A nanobody against a Deinococcus SHSP domain-containing protein

A glutamate in a short helix marks this site on the SHSP domain-containing protein from Deinococcus. Beside it lie a proline, a leucine and a strand bearing two arginines. The binder is a 122-residue nanobody, numbered sequentially rather than by an antibody scheme. All structures and effects of sequence changes are computed, not measured.

Target sequence: MDDLVLKRLGSLMKLREDIEVLSGTGRWTPSSDWLETDSHVILVMDLPGIDPESLEIQEEDTLLTVAGKREDLEIPGTAIHKERPGADFVREFQMPRDTMPGSAQARLRNGVLVISFEKSTKVINAE

Starting nanobody: EVQLQASGGGLVQAGGSLRLSCAASGSNLRFKYSAWYRQSPGKERELVAKSKDGTEYYADSVKGRFTISNDAAKNTVDLQMNSLKPEDTAVYYCNANFIVTENGQKDVDWVWGQGTQVTVSS

A model of the two together, with the target as the first chain:
């Protein structure tokens, strides 16, 4: 059930992002996947060029907030064509209800952020 | 990967003091953000104290009684709790964000420590 809702929500958010890119008004909205195993729920987010010092993660109740910005490259020149969005991002996610409180761990490595949450035993034991 | 281990909880009489410590495993790391939260039965987890870029914040219920500090030599985040009240009874959790440097590359870890029980009797 939750998987179908997440898939539909992801499709709508992808469409919105595509429209924003075409209009030239998009904020940096890093691509992300939600994955599920028997024991964990995992968020994977692509943050190419992120300044590691700028990364902020906050978990309050069922809301996960991830924010940060890309490093300044200081490349001289005037833009001829511009497709890259703004340097700052803020993403907010609703966490699944079946996660253990205080179980979240996050690692940023090589521009990829991985956040894992331990699942409660409810889903595993429901067979 | 970095792990946090909390210690120092226990039973203490009202008016007493207790020092919680949260130790980070690993080398070549620097705390960017550290915090202590607590959770009483039937309540949501609440922020008690945090330290971010040298700026400290305390919840009103603990201001003047609790002090958060980092010890870079021991890789710990400590919470000194003075003038304890029965209302401070809770499971205390530490949470930290680290910059980890390896081979000139900065990486980030964000983790929760396991809880430690503090019980204040009257």
């Amino acid at each position: 059930m939750d998987d179908l809702v997440l898939k539909r929500l992801g499709s709508l958010m992808k469409l919105r992002e595509d429209i924003e890119v075409l209009s030239g008004t998009g904020r940096w909205t890093p691509s992300s996947d939600w994955l599920e195993t028997d024991s964990h729920v995992i968020l994977v987010m692509d943050l190419p060029g992120i300044d590691p010092e700028s990364l902020e993660i906050q978990e309050e109740d069922t809301l996960l907030t991830v924010a940060g910005k890309r490093e300044d490259l200081e490349i001289p020149g005037t833009a001829i064509h511009k497709e890259r969005p703004g340097a700052d991002f803020v993403r907010e996610f609703q966490m699944p209800r079946d996660t253990m409180p205080g179980s979240a761990q996050a690692r940023l490595r090589n521009g990829v952020l991985v956040i894992s949450f331990e699942k409660s035993t409810k889903v595993i034991n429901a067979e | 990967e970095v792990q946090l281990q909390a210690s120092g909880g226990g039973l203490v009489q009202a008016g007493g003091s207790l020092r919680l410590s949260c130790a980070a495993s690993g080398s070549n790391l620097r705390f960017k953000y550290s915090a202590w939260y607590r959770q009483s039965p039937g309540k949501e987890r609440e922020l008690v104290a945090k330290s971010k870029d040298g700026t400290e914040y305390y919840a009103d219920s603990v201001k003047g009684r609790f002090t958060i500090s980092n010890d870079a030599a021991k890789n710990t985040v400590d919470l000194q709790m003075n003038s304890l009240k029965p209302e401070d009874t809770a499971v205390y959790y530490c949470n930290a964000n680290f910059i980890v440097t390896e081979n000139g590359q900065k990486d980030v870890d964000w983790v929760w420590g396991q809880g430690t029980q503090v019980t204040v009797s009257s």

The glutamate, target E53, meets binder R30 and K32 in CDR1 and I99 and K106 in CDR3. Further along CDR3, the binder's backbone pairs with the target strand at A106 and L108. Each candidate is compared with the template, the best design so far, which is initially the starting nanobody. All replacements are in the binder.

1. W110V replaces a CDR3 tryptophan that rests on target I57, E59, A104 and A106. The variant is predicted to reduce affinity. Valine keeps the packing and backbone hydrogen bond at target A106 but is probably too short to cover the rest of the patch.

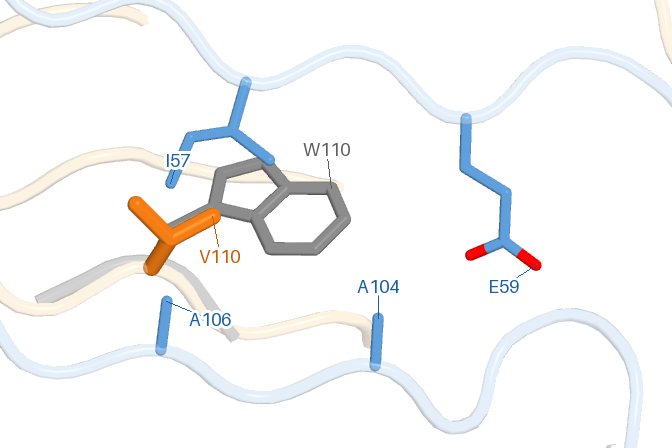
W110V near target I57, E59, A104 and A106, with the old side chain gray, the new one orange and target residues blue. Each close-up shows one of several predicted models, with close polar atoms joined by dashes; the description keeps to bonds found in a majority of the models.

2. R30H, Q105R, K106V and D109G are made together. Binder R30 and K106 form salt bridges with target E53, binder Q105 hydrogen-bonds to target N110, and binder D109 pairs with target R109. Predicted affinity falls sharply. No reliable pose emerges; the loss of complementary charges is a plausible cause, though no single replacement can be blamed.

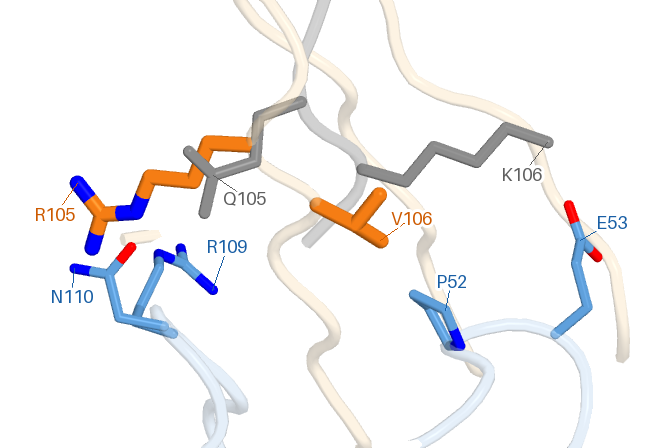
K106V and Q105R, laid onto the earlier design's pose, near target P52, E53, R109 and N110.

3. D107W, V108L, D109E and W110V alter a continuous stretch of CDR3. Both aspartates pair with target R109, V108 nestles against target P52, L55 and L108, and W110 covers the I57 patch. The mutant is expected to bind less avidly than the template. Both salt bridges to target R109 disappear, the new glutamate turns to target R107, and the leucine's side chain reaches only L55. W110V, unfavorable alone, may account for part of the decline.

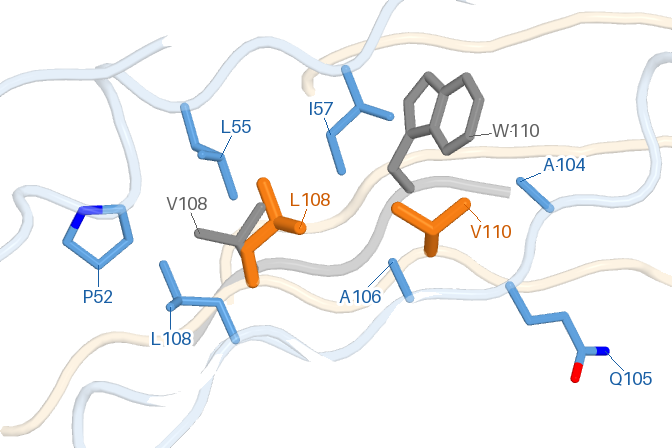
V108L and W110V near target P52, L55, I57, A104, Q105, A106 and L108.

4. R30K exchanges the CDR1 arginine paired with target E53 for another positive residue. Against the template, its computed binding is far worse. The model finds no dependable placement, suggesting that charge alone is insufficient and that arginine's reach or forked hydrogen-bonding group matters.

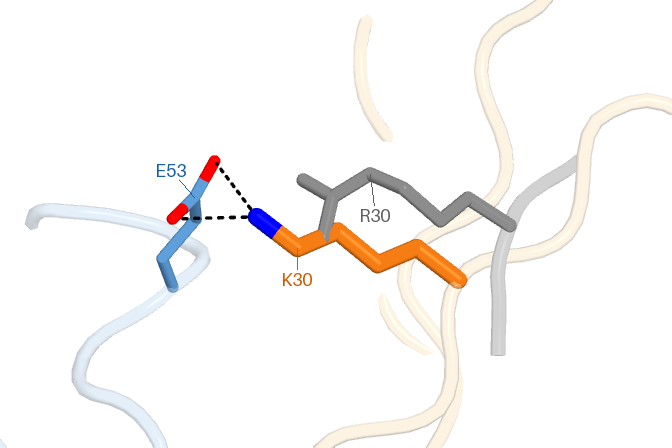
R30K near target E53.

5. K52N, K106R, D107Y and V111W are combined. K52 in CDR2 pairs with target E56, K106 with E53 and D107 with R109, while V111 leans on target Q105. In the modelled complex, the combination lowers affinity. The arginine adds a salt bridge to target E71, but the asparagine offers E56 only a hydrogen bond, and target R109 loses both aspartate partners. These losses may outweigh the gain.

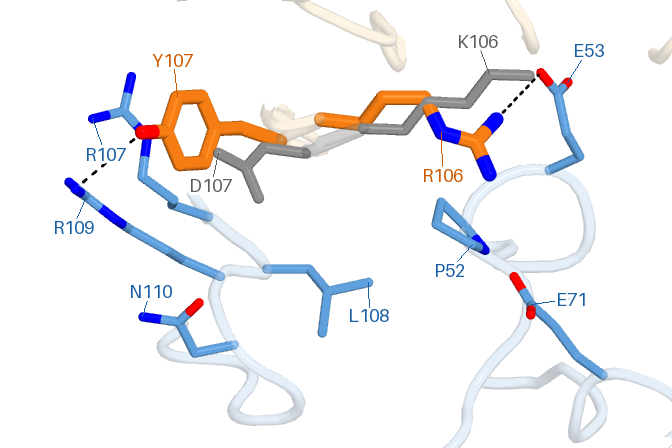
K106R and D107Y near target P52, E53, E71, R107, L108, R109 and N110.

6. R30A, I99T, K106R and W110Q change three residues that meet target E53, plus the tryptophan over I57. With these replacements, predicted affinity drops steeply. The binding geometry is unresolved. Losing R30 could suffice, given candidate 4, although two nonpolar side chains also become polar.

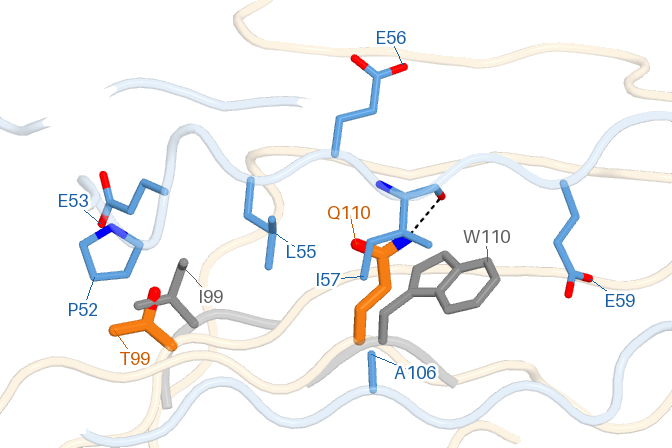
W110Q and I99T near target P52, E53, L55, E56, I57, E59 and A106.

7. W110G removes the side chain spanning target I57, E59, A104 and A106. This mutant is expected to bind more weakly than the template. Its pose is uncertain; glycine presumably leaves the patch bare and loosens the paired backbone.

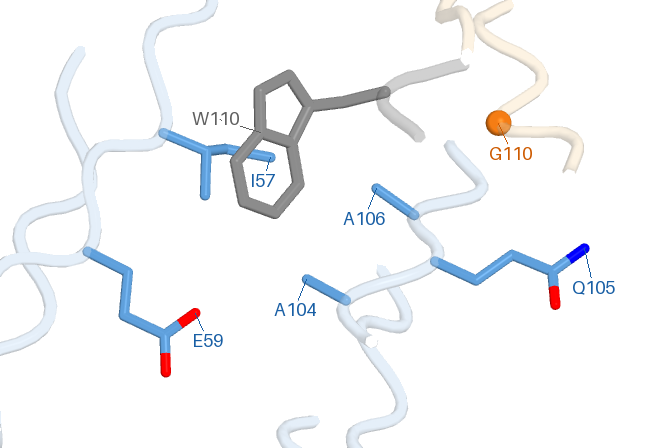
W110G near target I57, E59, A104, Q105 and A106.

8. W110F puts a smaller aromatic ring on the same patch. Computed binding is about equal to the template's, so the tryptophan stays. Phenylalanine misses target E59 but still covers I57, A104 and A106, suggesting that this nonpolar coverage is most of what tryptophan supplies.

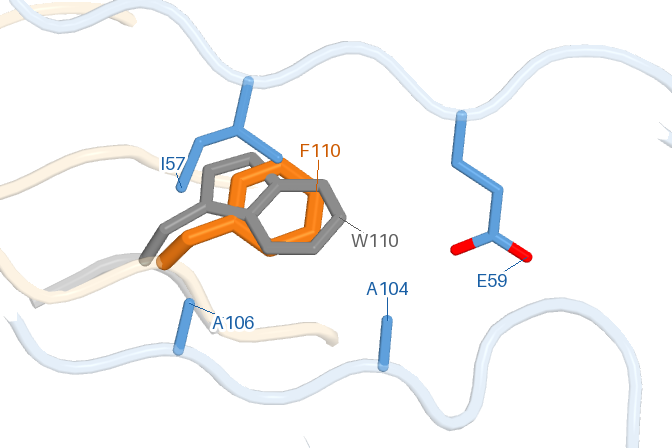
W110F near target I57, E59, A104 and A106.

9. D107G removes a CDR3 aspartate that lies against target R109 and forms a salt bridge with it. The replacement is predicted to enhance affinity, and this candidate becomes the template. Glycine only grazes target L108 and R109, but binder E102 now packs and pairs with R109, and binder K32 gains a salt bridge to E53. Extra room or backbone freedom probably lets the loop present a better-placed acid.

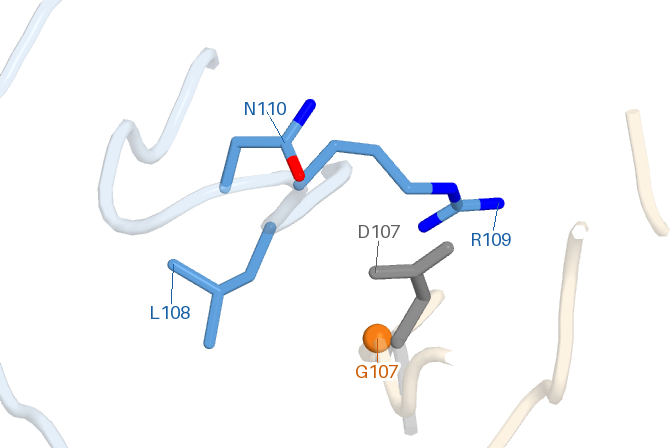
D107G near target L108, R109 and N110.

10. K32R, K52R, I99V and V108A are applied to the new template. The lysines pair with target E53 and E56 respectively, I99 touches E53, and V108 sits among target P52, L55 and L108. Modelled affinity slips. Alanine keeps the backbone pairing but no longer reaches P52 or L55, and binder R52 approaches the like-charged target R8. Either could contribute.

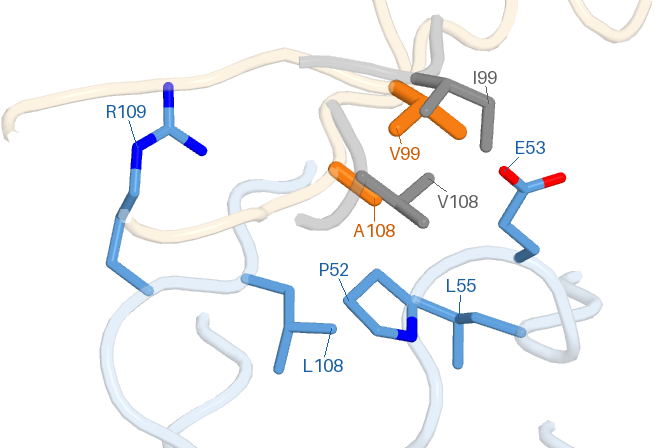
V108A and I99V, with the old binder laid onto the new pose, near target P52, E53, L55, L108 and R109.

11. V100Y enlarges a CDR3 residue that only brushes target R109. The mutant is expected to bind far less avidly than the template. Tyrosine packs against R109 and hydrogen-bonds to it, while binder E102 loses its packing there. Crowding is possible, but the contacts do not explain so large a decline.

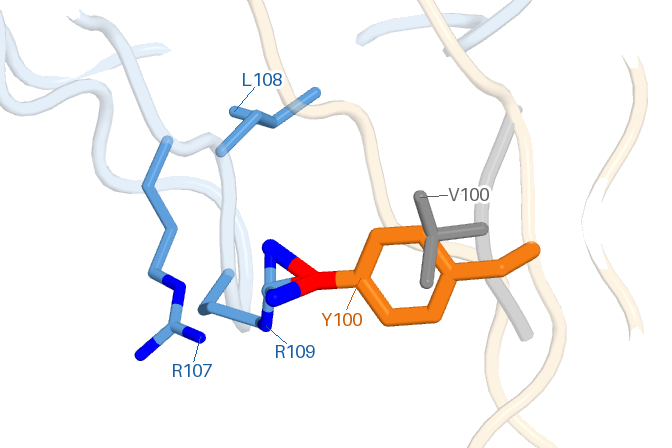
V100Y near target R107, L108 and R109.

12. K32Y replaces the CDR1 lysine that packs and pairs with target E53. Relative to the template, predicted binding is worse. Tyrosine hydrogen-bonds to the backbone of target P52 and L55 but lacks a charge, and binder K106 loses contact with P52. A flexible, positive side chain may suit this acidic surface better.

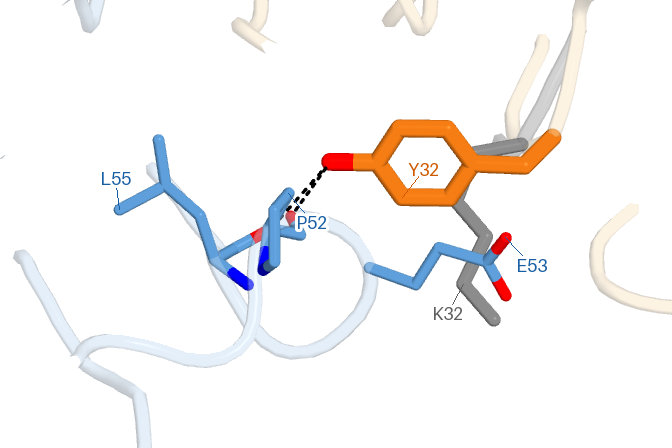
K32Y near target P52, E53 and L55.

13. W110Y revisits the tryptophan, which now touches target Q105 as well as I57, E59, A104 and A106. The replacement is roughly neutral for predicted affinity and is not kept. Tyrosine preserves the nonpolar coverage, as phenylalanine does, and its hydrogen bond to target E59 brings no evident net benefit.

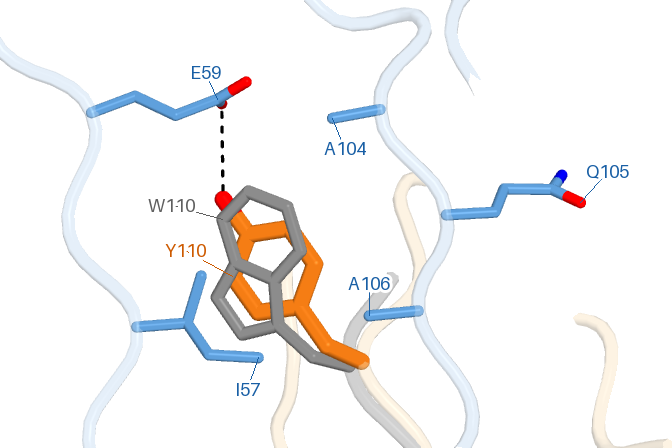
W110Y near target I57, E59, A104, Q105 and A106.

14. K32H, N97F, G107S and V111I are made together. K32 pairs with target E53, N97 in CDR3 hydrogen-bonds to the L55 backbone, G107 skims L108 and R109, and V111 touches target Q105. Computed affinity falls steeply. Phenylalanine settles on target E56 and I57, histidine forms no salt bridge, and serine engages R109 while binder E102 disengages. Undoing the arrangement gained in candidate 9 may be part of the cost.

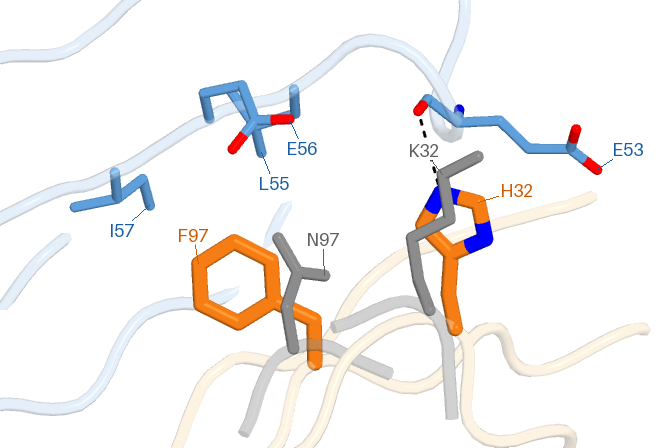
N97F and K32H near target E53, L55, E56 and I57.

15. R30Y, N97D, I99L and G107R alter two partners of target E53, the asparagine bonded to L55 and the glycine beside R109. The mutant is predicted to bind much more weakly than the template. No trustworthy pose results, as with every candidate lacking R30. Placing an arginine near target R109 may add repulsion.

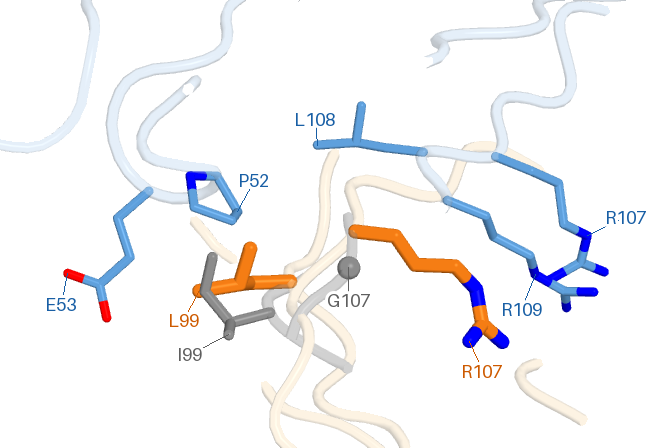
G107R and I99L near target P52, E53, R107, L108 and R109.

16. F31L, N97F, K106R and W110L are combined. F31 in CDR1 has no steady target contact, N97 bonds to the L55 backbone, K106 meets P52 and E53, and W110 covers the I57 patch. Computed binding is better than the template's, and all four replacements are kept. Binder F97 packs on target L55, and binder R106 bridges to D51 and E71. Binder L110 retains only target A106, and L31 stays clear of the target. The new packing and salt bridges may offset the smaller side chain at 110, but no replacement is isolated, and N97F and K106R also occur in less favorable candidates.

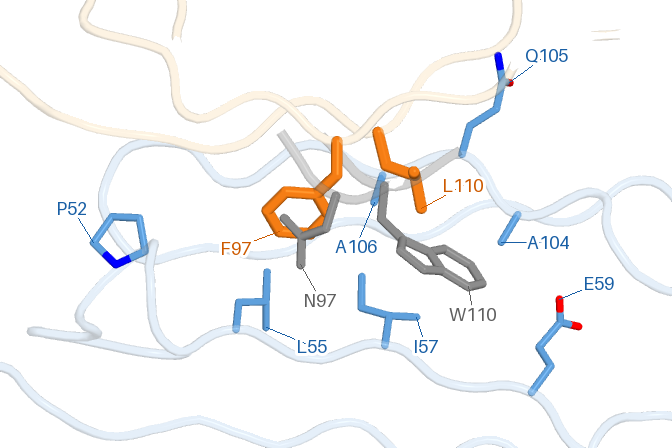
W110L and N97F near target P52, L55, I57, E59, A104, Q105 and A106.

Candidate 16 is the best design overall, carrying F31L, N97F, K106R, D107G and W110L. Its interface is modelled with confidence, and its predicted binding is far better than that of the starting nanobody.

Final nanobody: EVQLQASGGGLVQAGGSLRLSCAASGSNLRLKYSAWYRQSPGKERELVAKSKDGTEYYADSVKGRFTISNDAAKNTVDLQMNSLKPEDTAVYYCNAFFIVTENGQRGVDLVWGQGTQVTVSS

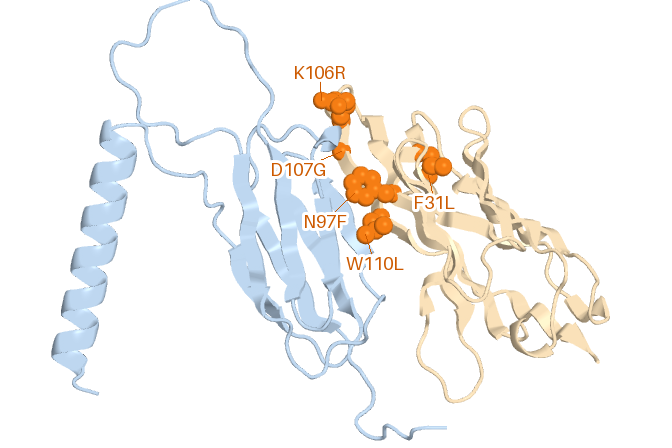
The final complex, with the target pale blue, the binder pale orange and side chains that differ from the start as orange spheres.

The predictions favor positive side chains facing the target's acidic residues: above all binder R30 at E53, with K32 nearby, K52 at E56 and, in the best combination, R106 at D51 and E71. Target R109 is best served by binder E102 and D109, with glycine at 107. Binder V108, I99 and F97 supply nonpolar cover around target P52 and L55, while the backbone at binder 108 and 110 pairs with target L108 and A106. Among single replacements at 110, aromatic rings preserve predicted affinity; leucine is supported only in the final combination. The predictions argue against replacing R30, even with lysine, against tyrosine at 32 or 100, and against shrinking 110 to valine or glycine.